The site on this target, the molecular chaperone TorD from Thermodesulfobacteriota, poses a mixed chemical problem: an exposed stretch of backbone offers hydrogen bonds, while the helices beside it mingle hydrophobic and polar side chains. All structures and binding effects described here are computed, not measured in a laboratory.

Target sequence: MMPTHPFHFLANCFSYPEEGIHEGRTEALTLLAADLELDVDEYELAPMMLQDQQAEYVRLFINGPGGVAAPPYASVYINNAGILHQQGYDQALAMYCRAGLEPVDENESPDHISHELTFIGLLMELGDQQLLDTFIQDHFSKWYPAFYERLILADPIPFYKTLAQVTDRCLQQIYMEVFA

Starting minibinder, 94 residues: MAATSRSWRHRDGSIIVIFFGAPGASVLILRIKVEPGADGPRVRVRILDEDGRVIVEATVPEYEVRWVAERTVDPEVFERTYEILREVLRELRR

Predicted complex (target, then binder):
């Protein structure tokens, strides 16, 4: 059974939690983790109050004591390996431009993980497999592992730990489906 | 009730909006373009579900945009769809 592509949902999960779907996000993430055969404790993913999830989002991704725990931007991590080629911001914009696209939201940097995950989803829907492979191999995979490690080290609530694990597994699924 | 959305501009003049529906993780993809018509501008709309299936495809005059939104099955999605269509129309007016 081919999975539905989850990248728009994942992008939403990396956005600031708003009234509306925050409770449904926990249930959907739990189901997705089970479909991906991830060993997550479903009792630990119990629903949270919106205010508590918002506070954790701020601590992890916006600002906290000692700085931002795991900034969700490619430009923060692209240079972590001592290899300096282009800013993650410019790389993301260049890839979007190749697809004929640009994000409309000027309040959020184009290299925010939510924009990048949305772009992956759009490329899958457009069927542009070559650009999808290029974006993941040359850009997204160059920074996501470092972001993942910083996020885990920040001791996140189970929702964000599971979100990071599910995102990683979904990226692996793209690779497997290309060769299936 | 607010649903998170992301909007992208395409070089062909269309705007693509992804919105995240009510609990149950429904995702809809809206592609909107304004085209010329005999009686003034017409709005070409495609709404796809998370599997890429077309659930709405219409080209209507601006004043019929509400009816495009009413073809969705979920009242929460209708309100958000209508808001997005109105915003795109305002953006595209002279």
């Amino acid at each position: 059974m081919m999975p539905t592509h989850p990248f728009h949902f994942l992008a939403n999960c990396f956005s600031y939690p708003e009234e509306g779907i925050h409770e449904g996000r926990t249930e959907a993430l739990t189901l997705l983790a089970a479909d991906l055969e991830l060993d997550v404790d479903e009792y630990e993913l119990a629903p949270m109050m919106l205010q508590d999830q918002q506070a954790e989002y701020v601590r992890l991704f916006i600002n906290g004591p000692g700085g931002v725990a795991a900034p969700p931007y490619a430009s923060v991590y692209i240079n972590n390996a001592g290899i300096l080629h282009q800013q993650g911001y410019d790389q993301a914009l260049a890839m979007y431009c190749r697809a004929g696209l640009e994000p409309v939201d000027e309040n959020e940097s184009p290299d925010h993980i939510s924009h990048e995950l949305t772009f992956i989803g759009l490329l899958m829907e457009l069927g542009d497999q070559q650009l999808l492979d290029t974006f993941i191999q040359d850009h997204f995979s160059k920074w996501y592992p470092a972001f993942y490690e910083r996020l885990i080290l920040a001791d996140p609530i189970p929702f964000y730990k599971t979100l990071a694990q599910v995102t990683d597994r979904c990226l692996q699924q793209i690779y497997m489906e290309v060769f299936a | 009730m607010a649903a998170t959305s992301r909007s992208w501009r395409h070089r062909d003049g269309s705007i693509i909006v992804i919105f995240f529906g009510a609990p149950g993780a429904s995702v809809l993809i809206l592609r909107i373009k304004v085209e010329p018509g005999a009686d003034g501008p017409r709005v070409r709309v495609r709404i796809l579900d998370e599997d890429g299936r077309v659930i709405v495809e219409a080209t209507v005059p601006e004043y019929e945009v509400r009816w495009v939104a009413e073809r969705t099955v979920d009242p929460e999605v209708f309100e958000r769809t209508y808001e997005i269509l109105r915003e795109v129309l305002r953006e595209l007016r002279r």

The binder's first strand and the following loop pair with the target backbone at G100, E102 and V104, and its neighbouring strands face target H8. Each variant is made from the reference, the best design so far, and compared with it. Replacements are always in the binder.

## Variant 1: I18V

Between the reference and the I18V variant, neither is predicted to be the better binder. On the second strand, valine reaches target H8, T118 and L122 just as isoleucine does, so the extra carbon appears dispensable. The starting design remains the reference.

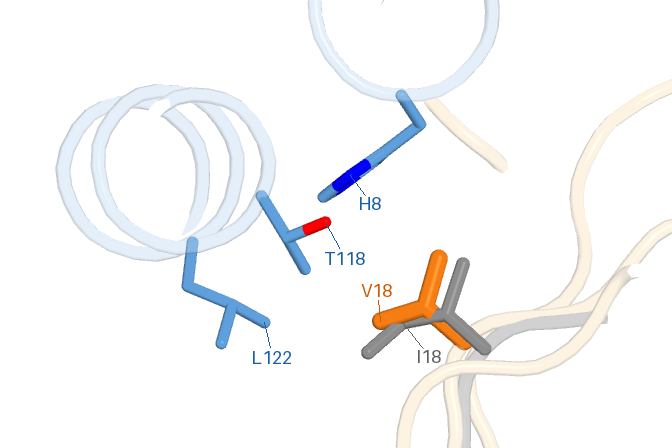
I18V beside target H8, T118 and L122, with the old side chain gray, the new one orange and target residues blue. Each close-up shows one of several predicted models, with close polar atoms joined by dashes; only those that persist from model to model count as bonds in the text.

## Variant 2: R6T and A22W

With R6T and A22W, the modelled association seems to hold. On the first strand, arginine hydrogen-bonds to target S15 and S114 and rests against T118, whereas threonine only grazes H115 and T118. The new loop tryptophan brushes target G20 and I21. Either the arginine bonds matter little or the replacements offset each other; neither is kept.

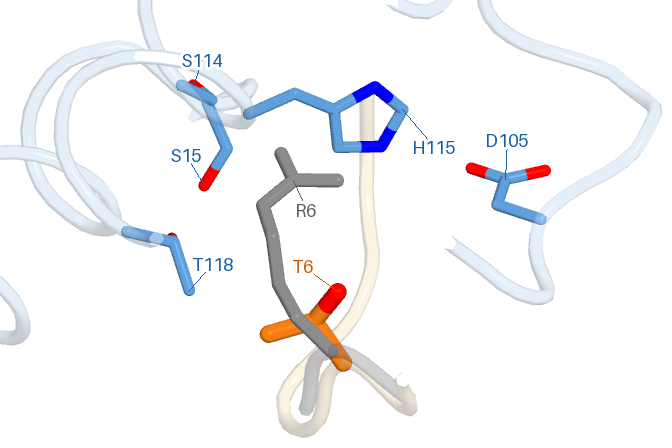
R6T with target S15, D105, S114, H115 and T118.

## Variant 3: R6Q and V27M

What R6Q and V27M do together is boost predicted binding. Glutamine gives up arginine's bond to target S15, but hydrogen-bonds to T118 and the S114 backbone and lies against H115. Its shorter, neutral side chain may suit this polar patch. Methionine, in a binder loop, meets target H8 as valine does. Credit cannot be divided, and both enter the reference.

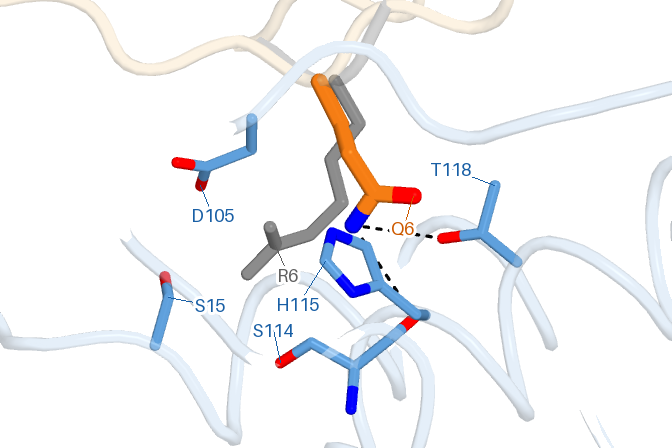
R6Q with target S15, D105, S114, H115 and T118.

## Variant 4: W8Y

The W8Y replacement severely compromises predicted affinity. The first-strand tryptophan sits in a pocket formed by target Y96, L101, E102, P103, H115, T118, F119 and L122. Tyrosine adds hydrogen bonding to target H115 but no longer reaches Y96 or F119, and binder R9 loses its salt bridge to target E102. Polar bonds apparently cannot make up for the broad indole surface. The reference stands.

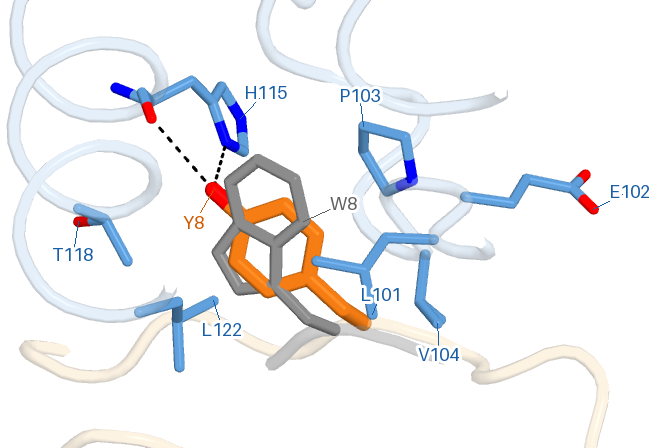
W8Y among target L101, E102, P103, V104, H115, T118 and L122.

## Variant 5: S7V and G52L

With S7V and G52L, the binder is expected to bind much as before. Valine keeps serine's hydrogen bond to target V104, which runs between backbones. The loop leucine meets target H5, where glycine only skims target M2, while binder Q6 loses its hydrogen bonds. Gains and losses may cancel, and the pair is not kept.

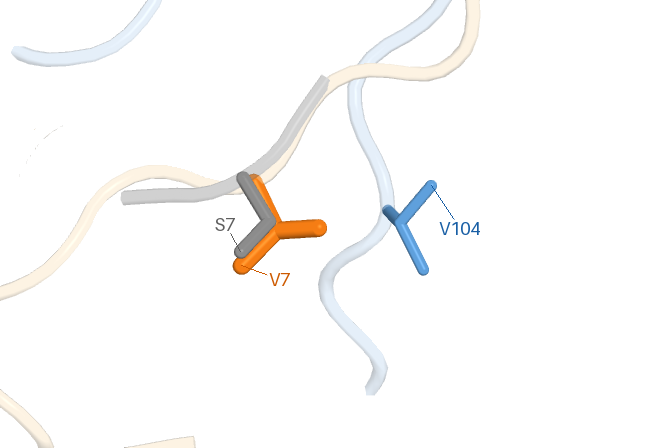
S7V beside target V104.

## Variant 6: I16V and I18Q

The I16V and I18Q variant looks like a large step backward in the predictions. Both lie on the second strand. Valine keeps only a faint contact with target L122, losing that with L101. Glutamine stays against target H8 and adds hydrogen bonds to it and T118. Burying an amide may cost more than these bonds repay, or the smaller valine may loosen the packing. Both are dropped.

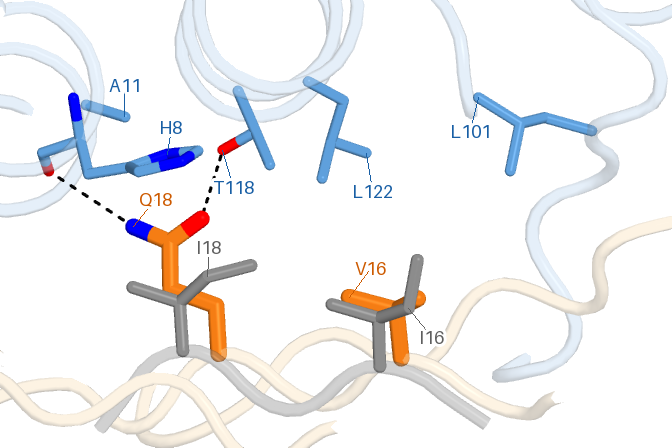
I18Q and I16V with target H8, A11, L101, T118 and L122.

## Variant 7: W8R and R11Q

Of the reference and the variant with W8R and R11Q, the better predicted binder is the reference, by far. The variant cannot be placed reliably, so its contacts are unknown. A charge in tryptophan's largely hydrophobic pocket is a plausible cause, though replacing binder R11, which hydrogen-bonds to the target backbone at C97 and G100, may contribute.

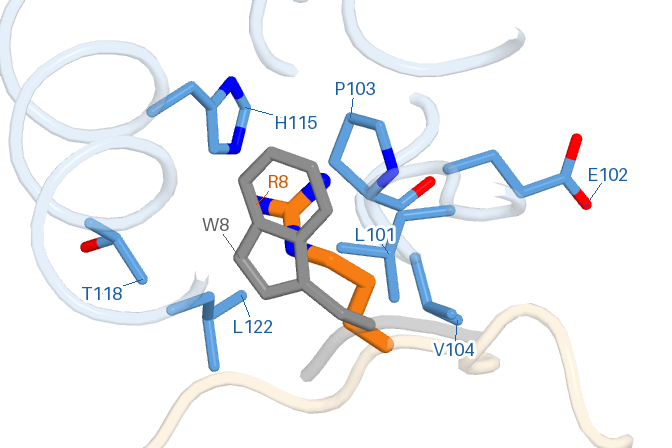
W8R, laid onto the earlier design's pose, with target L101, E102, P103, V104, H115, T118 and L122.

## Variant 8: A2S

With A2S, the computed association seems unchanged. Neither residue settles against the target from this position near the binder's amino terminus. Some contacts lapse elsewhere, including the bond from binder R11 to target C97, at no evident cost. Alanine stays.

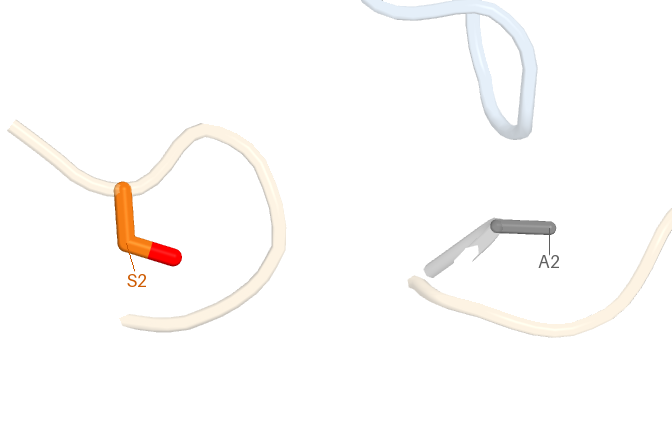
A2S, with the old binder laid onto the new pose and no target residue near enough to draw.

## Variant 9: W8N and I18Y

What W8N and I18Y do is sharply reduce predicted binding. No dependable model of the complex emerges. Asparagine is probably too small and polar for the tryptophan pocket, and tyrosine may crowd the space beside target H8, but their effects cannot be separated. Neither is carried forward.

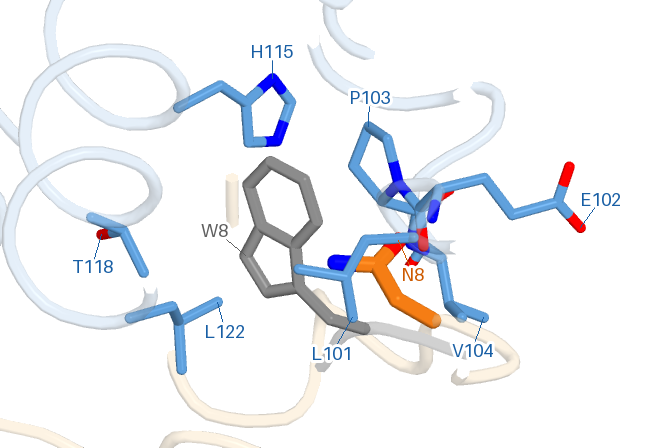
W8N, laid onto the earlier design's pose, with target L101, E102, P103, V104, H115, T118 and L122.

## Variant 10: W8M

The W8M replacement compromises modelled affinity. Methionine retains target Y96, E102 and P103 but loses L101, H115, T118, F119 and L122, and binder Q6 loses its hydrogen bonds. Hydrophobicity alone seems insufficient when a slender chain replaces a wide ring. Tryptophan stays.

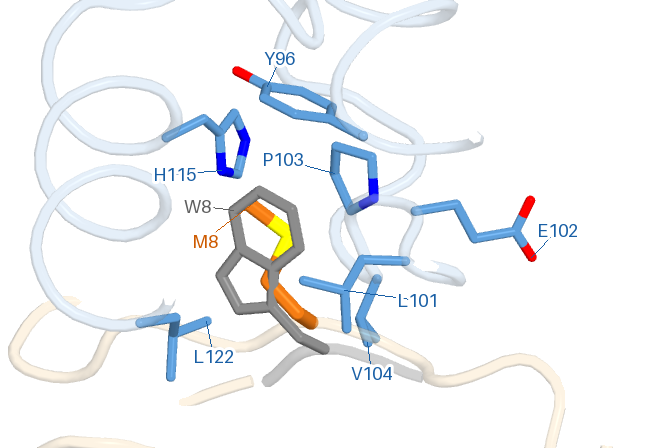
W8M among target Y96, L101, E102, P103, V104, H115 and L122.

## Variant 11: S7A

With S7A, the predictions suggest the binder may well bind as before. Alanine preserves both the backbone hydrogen bond and the packing with target V104, so the serine hydroxyl appears unnecessary. The reference is unchanged.

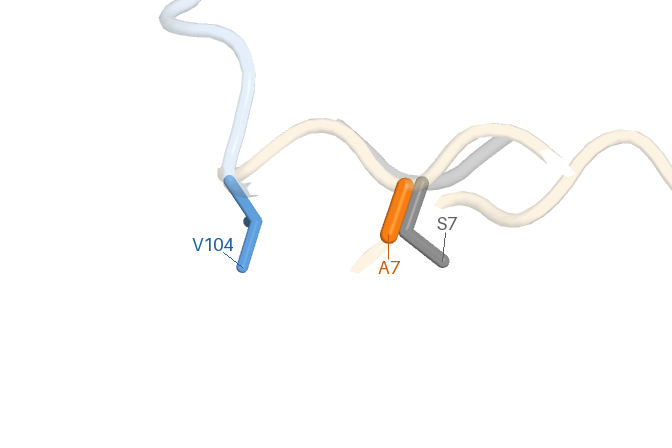
S7A beside target V104.

## Variant 12: I16Q and I18V

The I16Q and I18V variant looks like a major setback for computed binding. Valine still meets target H8, while glutamine skims target L122 and E125 instead of L101 and L122. These small shifts do not explain the loss. Since I18V is neutral in the starting design, suspicion falls on I16Q, perhaps because it puts a polar group among hydrophobic neighbours. Both isoleucines stay.

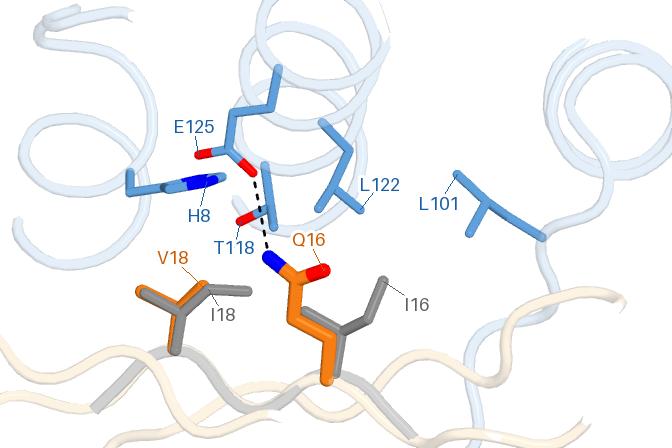
I18V and I16Q with target H8, L101, T118, L122 and E125.

## Variant 13: A25G

Of the reference and the A25G variant, neither has the edge in predicted binding. This loop position has no lasting contact with the target, with or without its methyl group. The replacement is not kept.

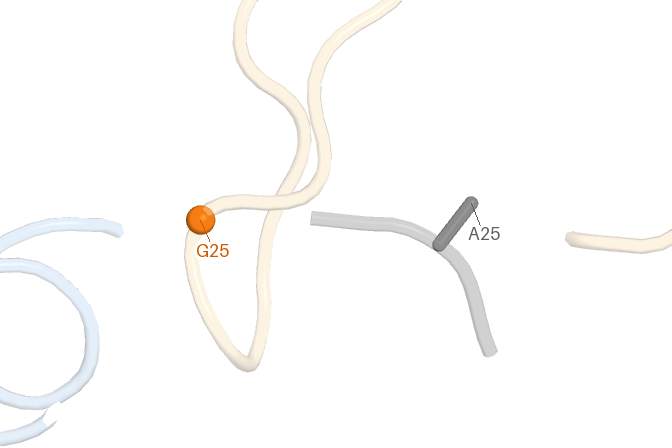
A25G, with the old binder laid onto the new pose and no target residue near enough to draw.

## Variant 14: H10N

With H10N, the predicted association seems to hold. Asparagine leans on target L101 from the first strand as histidine does, suggesting that this contact needs no ring. The reference keeps histidine.

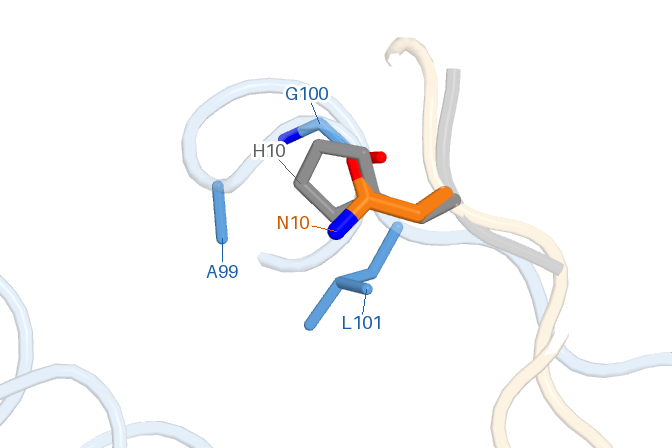
H10N with target A99, G100 and L101.

## Variant 15: L85I

What L85I does is boost computed binding. The position lies in the binder's second helix, and neither side chain holds a contact with the target, so contacts do not explain the gain. Altered packing within the binder is one possibility. L85I joins the reference.

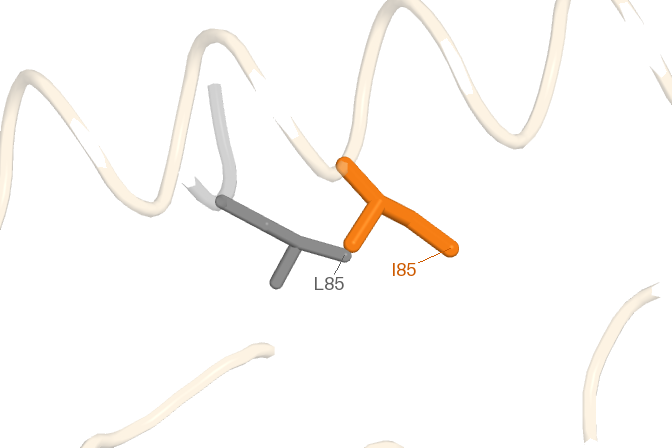
L85I, with no target residue near enough to draw.

## Variant 16: F20P

The F20P replacement spares predicted affinity. The loop phenylalanine lies against target H8, F9 and N12, whereas proline meets target I21. The binder's amino terminus also gains contacts with target S15, Y16 and I62, which may compensate. Proline is not adopted.

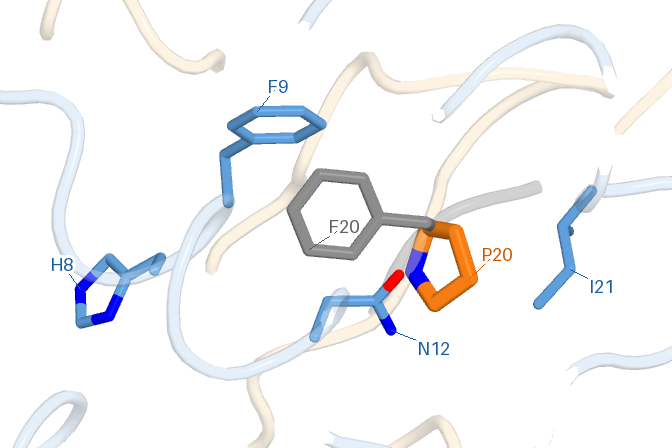
F20P with target H8, F9, N12 and I21.

## The resulting design

The best design carries R6Q, V27M and L85I, and is predicted to bind far better than the start, with a confidently modelled interface.

Final sequence: MAATSQSWRHRDGSIIVIFFGAPGASMLILRIKVEPGADGPRVRVRILDEDGRVIVEATVPEYEVRWVAERTVDPEVFERTYEIIREVLRELRR

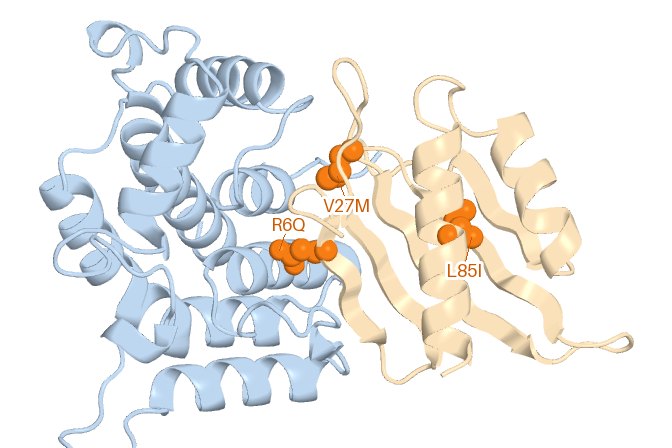
The whole final complex, with the target pale blue, the binder pale orange and side chains that differ from the start as orange spheres.

The predictions favor a binder that pairs its backbone with target G100, E102 and V104 and sets a tryptophan, at binder position 8, into the adjacent pocket. Tyrosine and methionine both fall short there, and variants containing arginine or asparagine lose a reliable pose. Its neighbours are more permissive: binder position 7 accepts serine, alanine or valine, and position 10 histidine or asparagine.

Around this anchor, the predictions favor isoleucine at binder position 16 and isoleucine or valine at 18. Polar replacements on that strand look best avoided, although they appear only alongside other changes. Glutamine at binder position 6, facing target S114 and T118, is favored jointly with methionine at 27, against target H8, and isoleucine at binder position 85 helps from outside the interface. Extra hydrogen bonds are not predicted to pay when they come at the expense of the hydrophobic side chains at the centre of this site.